Researcher: What is the starting design, and how does it sit? The target is a helix-turn-helix domain-containing protein from Rhizobiaceae, and the design is a 91-residue minibinder.

Target: MTFTLVSMKTLAEHMSETKTRDQALADKVECDRSMITKIRLGQATPSLPLAVRISRQTGVPIESLIPVREGAPQ

Starting design: SMPPLEVLVNAINRLIRKFRGSPDARALLKSIHRHVLRTAVKEGPDSARSLEIARRNIEADLRELRRKNPRAYRKFERAYERILRKARAAE

In silico complex, binder last:
Amino acid sequence: MTFTLVSMKTLAEHMSETKTRDQALADKVECDRSMITKIRLGQATPSLPLAVRISRQTGVPIESLIPVREGAPQ
Amino acid sequence: SMPPLEVLVNAINRLIRKFRGSPDARALLKSIHRHVLRTAVKEGPDSARSLEIARRNIEADLRELRRKNPRAYRKFERAYERILRKARAAE
Repeated sequence: MTFTLVSMKTLAEHMSETKTRDQALADKVECDRSMITKIRLGQATPSLPLAVRISRQTGVPIESLIPVREGAPQ
Repeated sequence: SMPPLEVLVNAINRLIRKFRGSPDARALLKSIHRHVLRTAVKEGPDSARSLEIARRNIEADLRELRRKNPRAYRKFERAYERILRKARAAE
């Protein structure tokens, strides 16, 4: 069984659509602005507690914040 | 220390890579990954209740896997039991 996840909203897409700045979200979820920037750019995976706070605050599916890590990029 | 559900999520991601050659096991592991994360959002990442809800959902999926693909079930069950003990110890 294969699900296509192309319709799953990312944090980057949500923040662009709502015009939310990294600092504003960082304040609401109580983390450093630089961490929000890294998560938005896909450069870091949040801890589970942080991912829960982001998902609750934004409605972004938590699966897009902590994705399945498949081995091969192909 | 790390929440019990986070121990489980980390272990599931490792197992997904390990079971790349078993489509039924990978599909189950992806379903488990989704269930654990959604339980954490709904019930909180730190609670014993969250771990028990996640465990019940996983075990329902395991019963279906046992029926559908007993070989994949045996491989997965042993790995899962070790992971669940580790997550409970982290409580």

Modeller: The structures and every effect on binding are computational predictions, not measurements. The binder's second helix lays Leu37, Ala40 and Val41 against the target's Leu48, Ile62 and Ile66. The binder's Pro3, Glu6 and Pro45 gather around the target's Leu48 and Pro49, while its Asn13 and Ile16 follow the target's tail. Salt bridges join binder Arg26 and Lys30 to target Glu70, and binder Arg38 to target Glu63.

Researcher: Taking that as the parent sequence, what happens when we edit the binder's glutamate 6 to isoleucine, arginine 20 to asparagine and alanine 40 to methionine?

Modeller: There is a large predicted loss. In the parent, Glu6 hydrogen-bonds to the backbone of target Leu48, Ala40 touches that leucine, and Arg20 has no regular partner. Isoleucine's side chain cannot hydrogen-bond and methionine may crowd the site, but the mutant has no reliable placement to check.

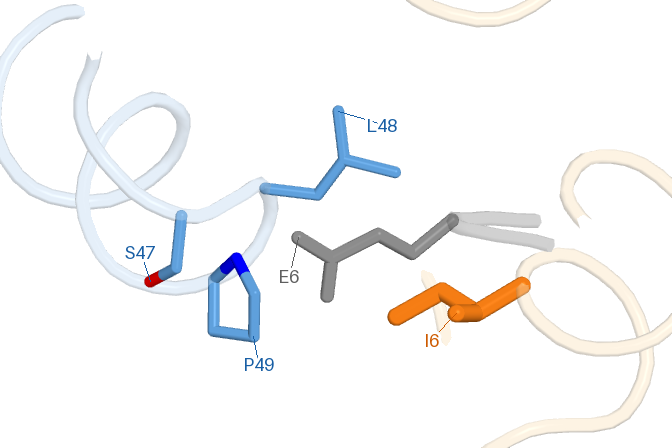
Glutamate 6 to isoleucine near target Ser47, Leu48 and Pro49, with the old side chain gray, the new one orange and target residues blue. These views use one predicted model apiece and draw its polar contacts as dashes; the text follows the consensus of the predictions, so the two can differ.

Researcher: What about valine 9 to alanine, arginine 20 to tyrosine and glutamate 43 to lysine?

Modeller: The modelled interface deteriorates sharply, leaving the binder's placement uncertain. Val9 only grazes target Ile66 in the parent, and Glu43 only grazes target Arg56. Lysine could repel that arginine, but such faint contacts explain little.

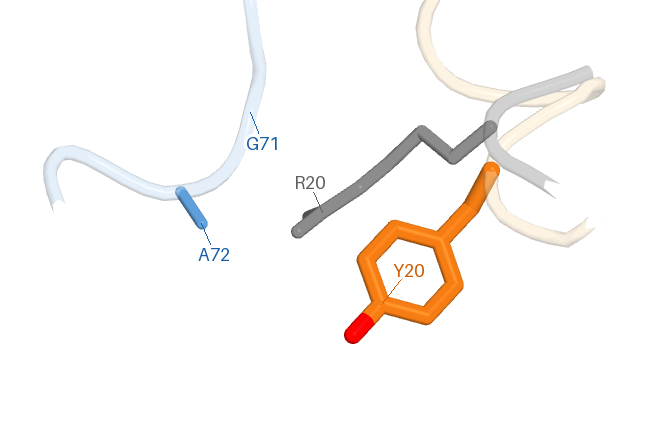
Arginine 20 to tyrosine near target Gly71 and Ala72, with the mutant overlaid on the parent's pose.

Researcher: And isoleucine 16 to tryptophan, leucine 37 to methionine and alanine 40 to isoleucine?

Modeller: Predicted affinity is much lower. Trp16 extends from target Val68 to Arg69 and Glu70, and Met37 trades target Glu63 for Leu48. However, Ile40 only brushes Leu48, and the binder's Glu6 and Pro45 lose their hydrogen bond and packing there, respectively. Extra bulk may be prying that end open.

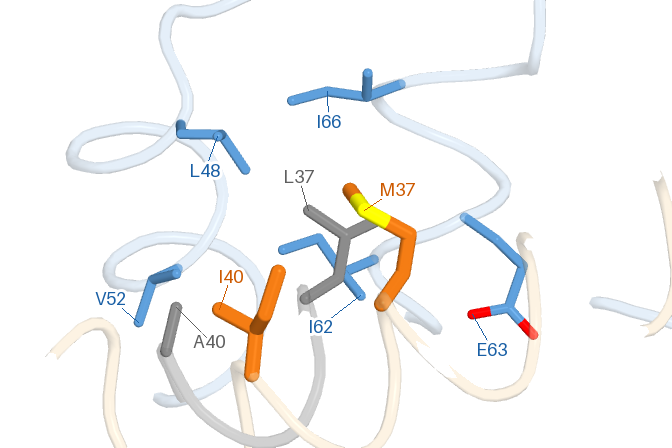
Leucine 37 to methionine and alanine 40 to isoleucine beside target Leu48, Val52, Ile62, Glu63 and Ile66.

Researcher: How does the mutant with phenylalanine 19 to histidine and tyrosine 80 to phenylalanine fare?

Modeller: The predicted effect is positive, and this becomes the parent sequence. Neither position holds a steady target contact before or after, and binder His33 even loses its hydrogen bond to the backbone of target Ile66. The contacts don't explain the gain, though an effect on the binder's fold is possible.

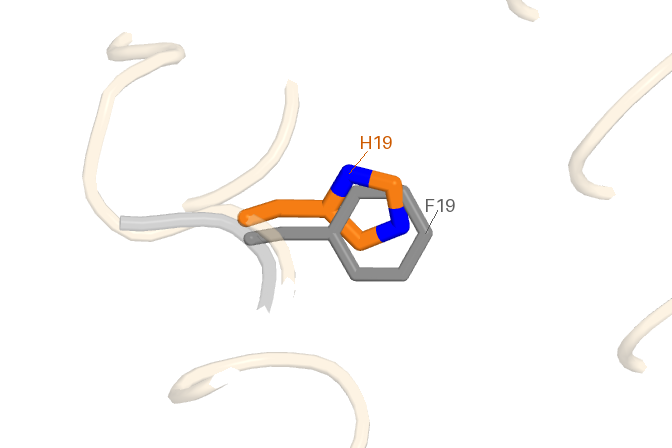
Phenylalanine 19 to histidine, with no target residue close enough to draw.

Researcher: What about proline 3 to tyrosine and arginine 26 to histidine?

Modeller: That gives a predicted loss. Tyr3 rests on target Pro49 as the proline does. His26 touches and hydrogen-bonds to target Glu70 but, being mostly uncharged, gives up the salt bridge. Either edit could be responsible.

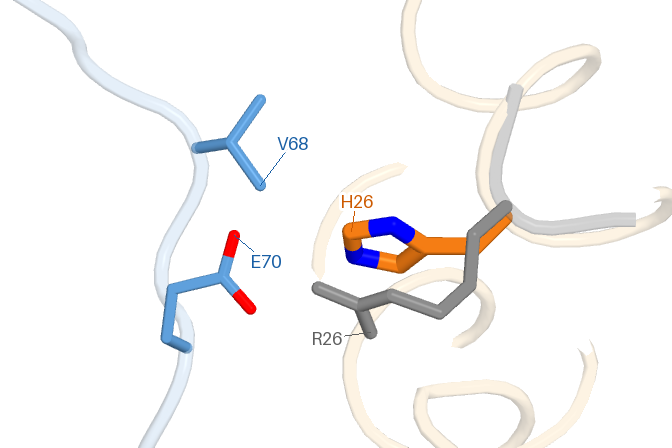
Arginine 26 to histidine beside target Val68 and Glu70.

Researcher: Suppose we make aspartate 46 to serine, glutamate 64 to alanine and lysine 75 to glutamate?

Modeller: The modelled interface improves, so all three edits join the parent sequence. None of these positions steadily touches the target in either version. Elsewhere, binder Arg17 gains contact with target Gly71, while binder Leu37 leaves target Glu63 and binder Pro45 leaves target Val52. The benefit looks indirect and cannot be assigned to one edit.

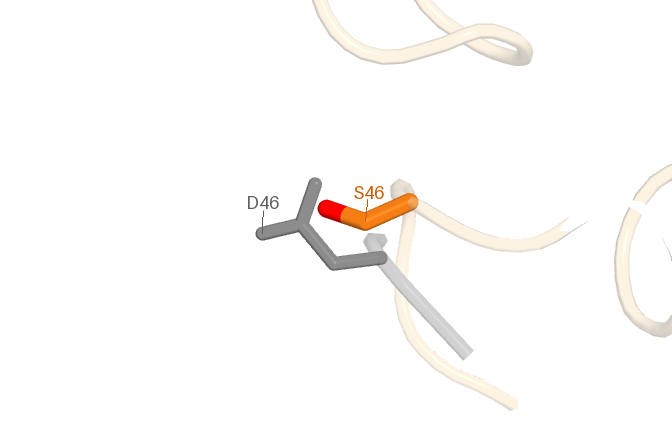
Aspartate 46 to serine, with no target residue within drawing range.

Researcher: And alanine 40 to lysine, lysine 42 to methionine and proline 45 to threonine?

Modeller: The predicted effect is strongly negative, and no dependable pose emerges. In the parent, Ala40 and Pro45 cover target Leu48, and Lys42 skims target Arg56. A long, charged lysine plausibly fits badly against that leucine, though the other edits may contribute.

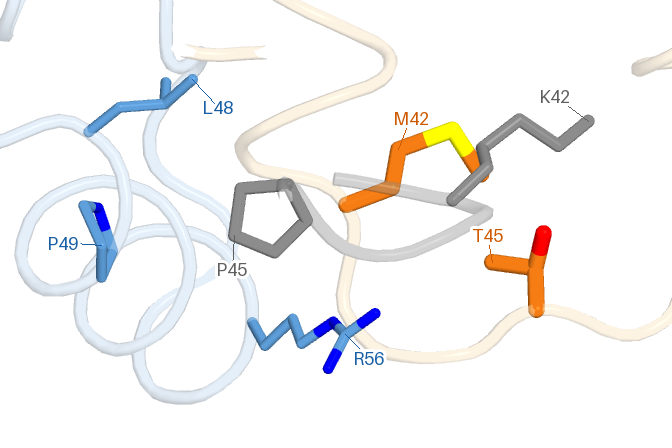
Proline 45 to threonine and lysine 42 to methionine, overlaid on the parent's pose near target Leu48, Pro49 and Arg56.

Researcher: What comes of asparagine 13 to glutamine and valine 41 to leucine?

Modeller: Predicted affinity is about the same, so the parent stays. The longer Gln13 hydrogen-bonds to the target backbone at Pro67 as well as Arg69. Leu41 keeps the contact with target Ile62 and the backbone bond to Arg56, and also reaches Val52 and Ser55. There seems to be room here, but no reward for filling it.

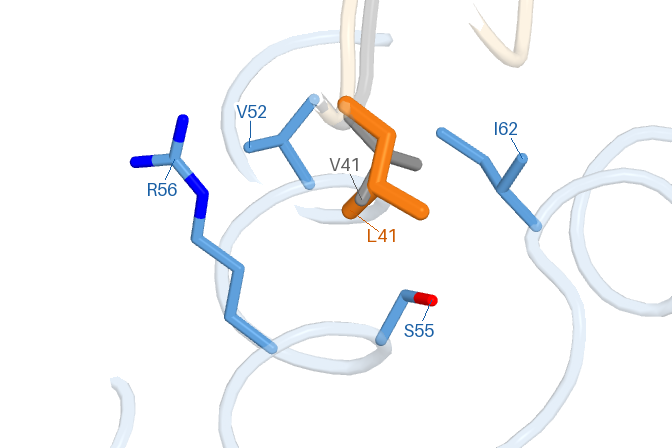
Valine 41 to leucine among target Val52, Ser55, Arg56 and Ile62.

Researcher: How about arginine 17 to histidine and lysine 42 to alanine?

Modeller: The predicted effect is neutral. His17 moves its hydrogen bond from the backbone of target Arg69 to that of Glu70, and no longer reaches Pro73. Ala42 skims target Arg56 just as lysine does. Neither long, positive side chain appears essential.

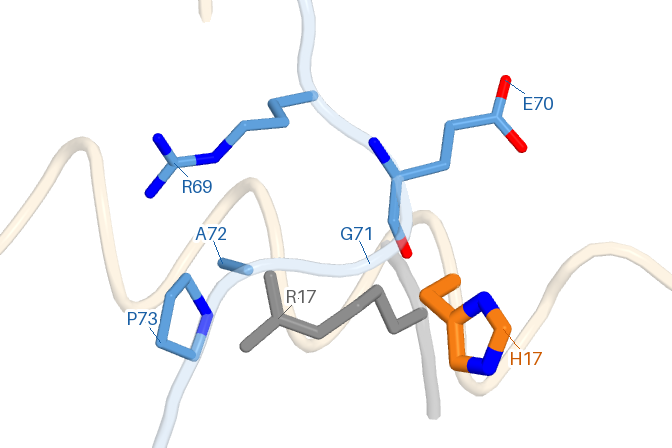
Arginine 17 to histidine along the target's Arg69 to Pro73 stretch.

Researcher: And leucine 5 to methionine, lysine 42 to leucine and glycine 44 to methionine?

Modeller: Predicted affinity is lower. Positions 5 and 42 keep their faint contacts with target Leu48 and Arg56, respectively, while Met44 loses glycine's light touch on Arg56. Binder Pro45 comes off target Leu48 and Pro49. Glycine permits backbone angles that other residues resist, so replacing it may reshape this loop.

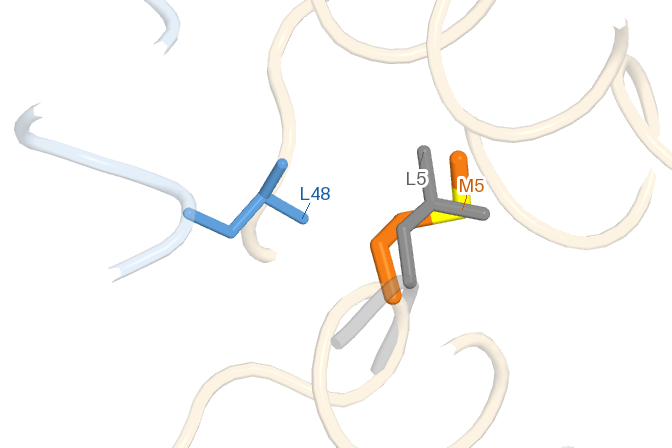
Leucine 5 to methionine beside target Leu48.

Researcher: What about asparagine 13 to glutamine with arginine 38 to methionine?

Modeller: The modelled interface is no better or worse. Gln13 again adds a bond to the backbone of target Pro67. Met38 gives up the salt bridge to target Glu63 and merely brushes Ile62, which suggests that the bridge is dispensable.

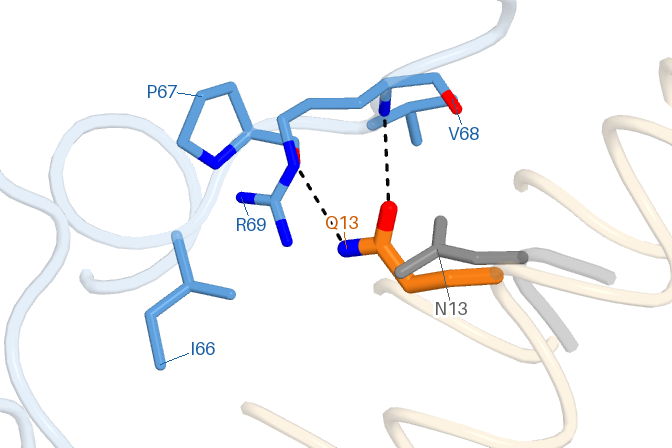
Asparagine 13 to glutamine beside target Ile66, Pro67, Val68 and Arg69.

Researcher: And arginine 17 to leucine with arginine 38 to tryptophan?

Modeller: Predicted affinity holds roughly level. Leu17 still lies against target Glu70 and Gly71, without arginine's hydrogen bond. Trp38 spreads over target Pro61, Ile62 and Glu63, replacing the salt bridge with a hydrogen bond. Both positions seem to accept quite different chemistry.

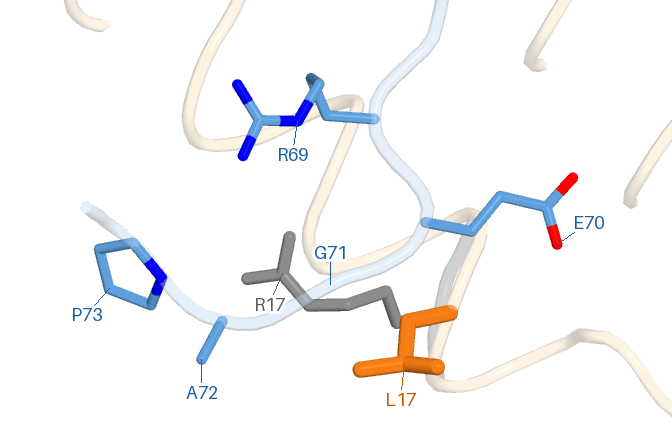
Arginine 17 to leucine beside target Arg69, Glu70, Gly71, Ala72 and Pro73.

Researcher: What happens with leucine 37 to isoleucine, arginine 38 to lysine and valine 41 to alanine?

Modeller: The modelled interface deteriorates. Ile37 adds target Leu48 and Glu63 to its contacts with Ile62 and Ile66, Lys38 keeps the salt bridge, and Ala41 keeps valine's partners. No lost contact explains it, though isoleucine's branching or alanine's smaller surface might fit this hydrophobic patch less snugly.

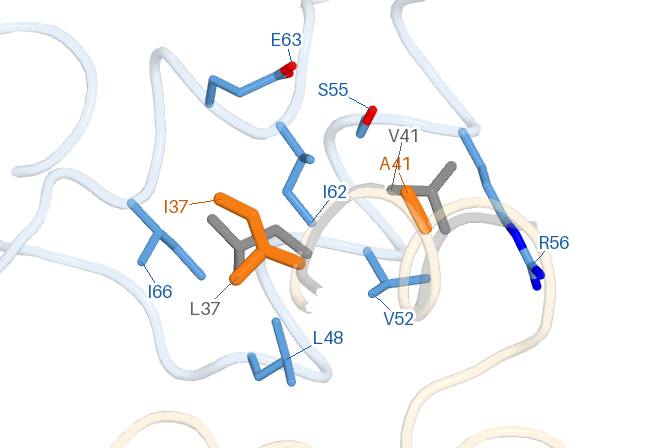
Leucine 37 to isoleucine and valine 41 to alanine, facing target residues that include Leu48, Arg56, Ile62 and Ile66.

Researcher: How do lysine 42 to leucine and glycine 44 to serine fare?

Modeller: They bring a large predicted loss. Leu42 still skims target Arg56, but Ser44 drops that contact. Binder Pro45 again leaves target Leu48 and Pro49, and binder Leu37 leaves target Ile62. The glycine looks important, although both mutants replacing it also carry Leu42, so the two cannot be separated.

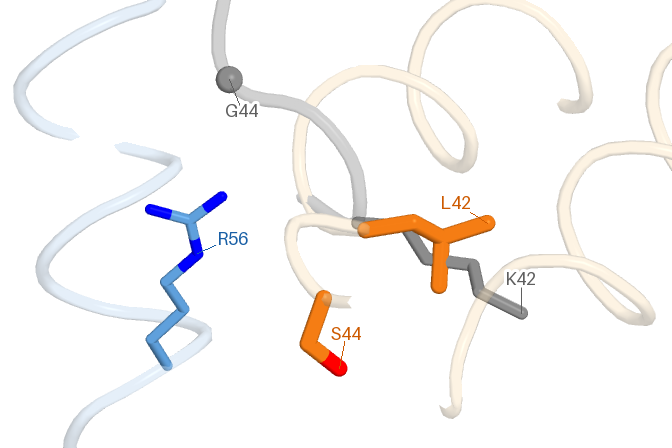
Lysine 42 to leucine and glycine 44 to serine near target Arg56.

Researcher: What about glutamate 6 to lysine and arginine 26 to proline?

Modeller: The predicted effect is negative. Lys6 still touches target Leu48 but loses Ser47 and the backbone hydrogen bond, which a lysine side chain cannot accept. Pro26 abandons target Glu70 and may also strain the binder's second helix.

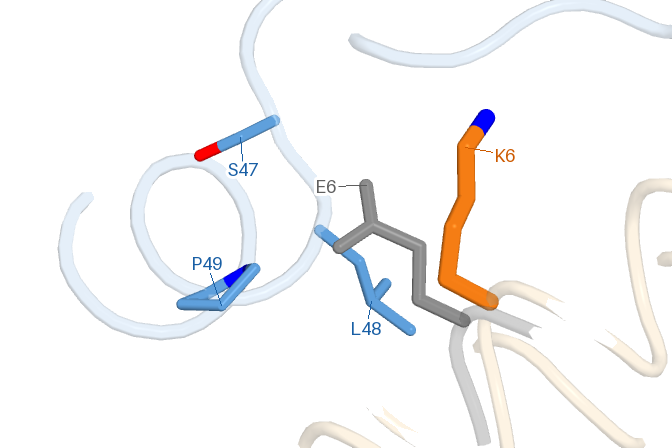
Glutamate 6 to lysine near target Ser47, Leu48 and Pro49.

Researcher: And asparagine 13 to serine, arginine 26 to asparagine and proline 45 to valine?

Modeller: There is no clear predicted gain or loss. Ser13 lets go of target Arg69 and Asn26 only grazes target Glu70, while the compact, nonpolar Val45 preserves the packing on target Leu48 and Pro49. So losing Arg26's salt bridge is probably not enough to explain the earlier losses involving that position.

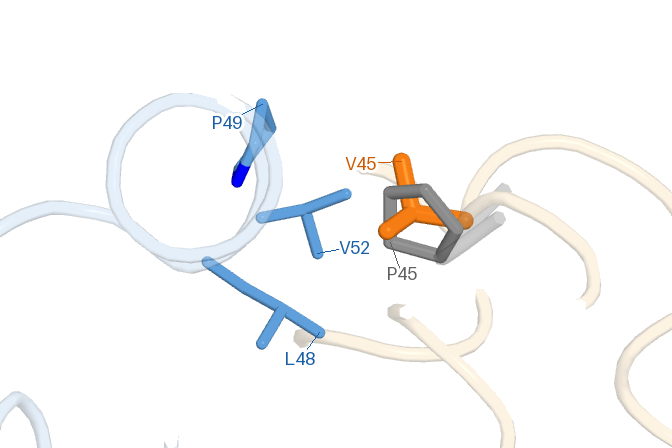
Proline 45 to valine beside target Leu48, Pro49 and Val52.

Researcher: What follows from leucine 5 to valine and arginine 38 to proline?

Modeller: Predicted affinity is far lower. Val5 makes firmer contact with target Leu48, and Pro38 touches target Glu63 without a salt bridge. Nearby, binder Arg34 leaves Glu63 and binder Leu37 leaves target Ile62. Since methionine and tryptophan are tolerated at 38, proline distorting the helix is a likelier cause than the missing charge.

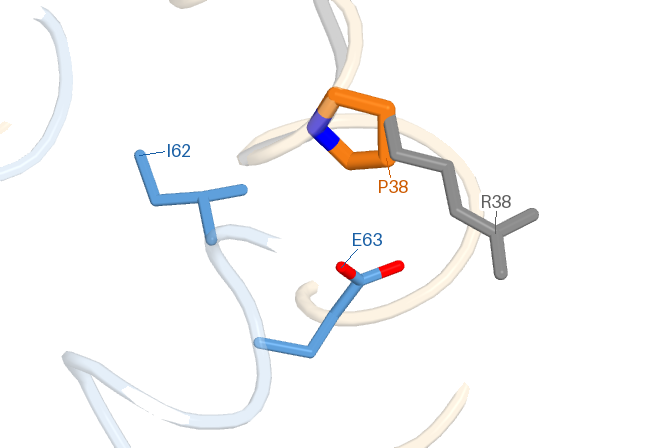
Arginine 38 to proline beside target Ile62 and Glu63.

Researcher: And glutamate 6 to alanine, isoleucine 16 to glutamate and alanine 40 to glycine?

Modeller: The modelled interface deteriorates greatly. Ala6 touches target Leu48 without the hydrogen bond, and Gly40 loses that leucine altogether. Glu16 leaves target Val68 and Glu70, perhaps repelled by the latter's charge. Binder Asn13 also releases target Arg69, and new contacts from binder Lys30 and Arg34 apparently don't compensate.

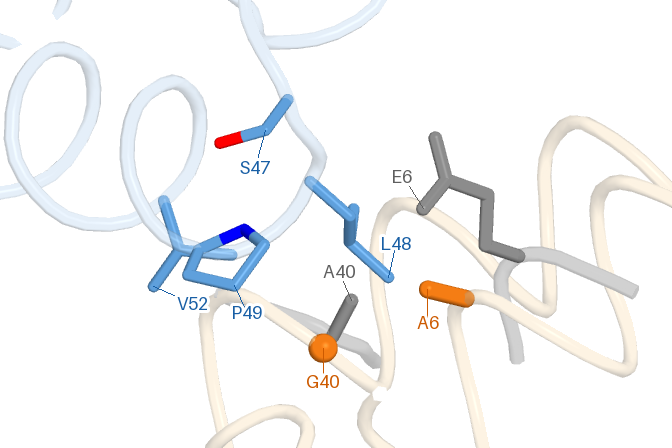
Glutamate 6 to alanine and alanine 40 to glycine near target Ser47, Leu48, Pro49 and Val52.

Researcher: Which design comes out best overall?

Modeller: The parent sequence carrying phenylalanine 19 to histidine, tyrosine 80 to phenylalanine, aspartate 46 to serine, glutamate 64 to alanine and lysine 75 to glutamate. It shows a large predicted gain over the start and a confidently modelled interface, although no edited residue steadily touches the target.

Final design: SMPPLEVLVNAINRLIRKHRGSPDARALLKSIHRHVLRTAVKEGPSSARSLEIARRNIEADLRALRRKNPRAYREFERAFERILRKARAAE

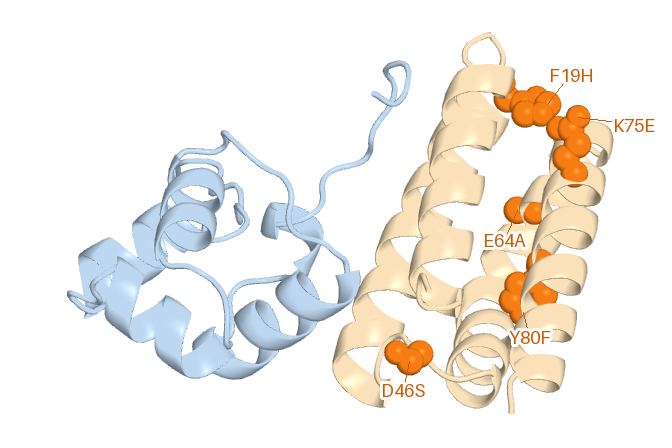
The final complex, with the target pale blue, the binder pale orange and the side chains that differ from the start as orange spheres.

Researcher: So what does this target want from a binder?

Modeller: The predictions favor nonpolar cover for the target's Leu48, Pro49, Ile62 and Ile66. On the binder, that means leucine at 37, a small alanine at 40, valine or leucine at 41, and proline or valine at 45, with glycine at 44 probably shaping the loop. They also favor a hydrogen-bond acceptor like Glu6 facing the backbone of target Leu48, and a medium hydrophobe like Ile16 on target Val68.

Binder His33 and Lys30 also meet the target's tail but are never varied. Positions 13, 17, 26 and 38 can give up their polar contacts, and the predicted gains come from outside the interface. The predictions argue against proline in the second helix, enlarging or removing Ala40's side chain, and replacing Glu6, Ile16 or Gly44. Because every mutant combines edits, these single-position preferences remain inferences.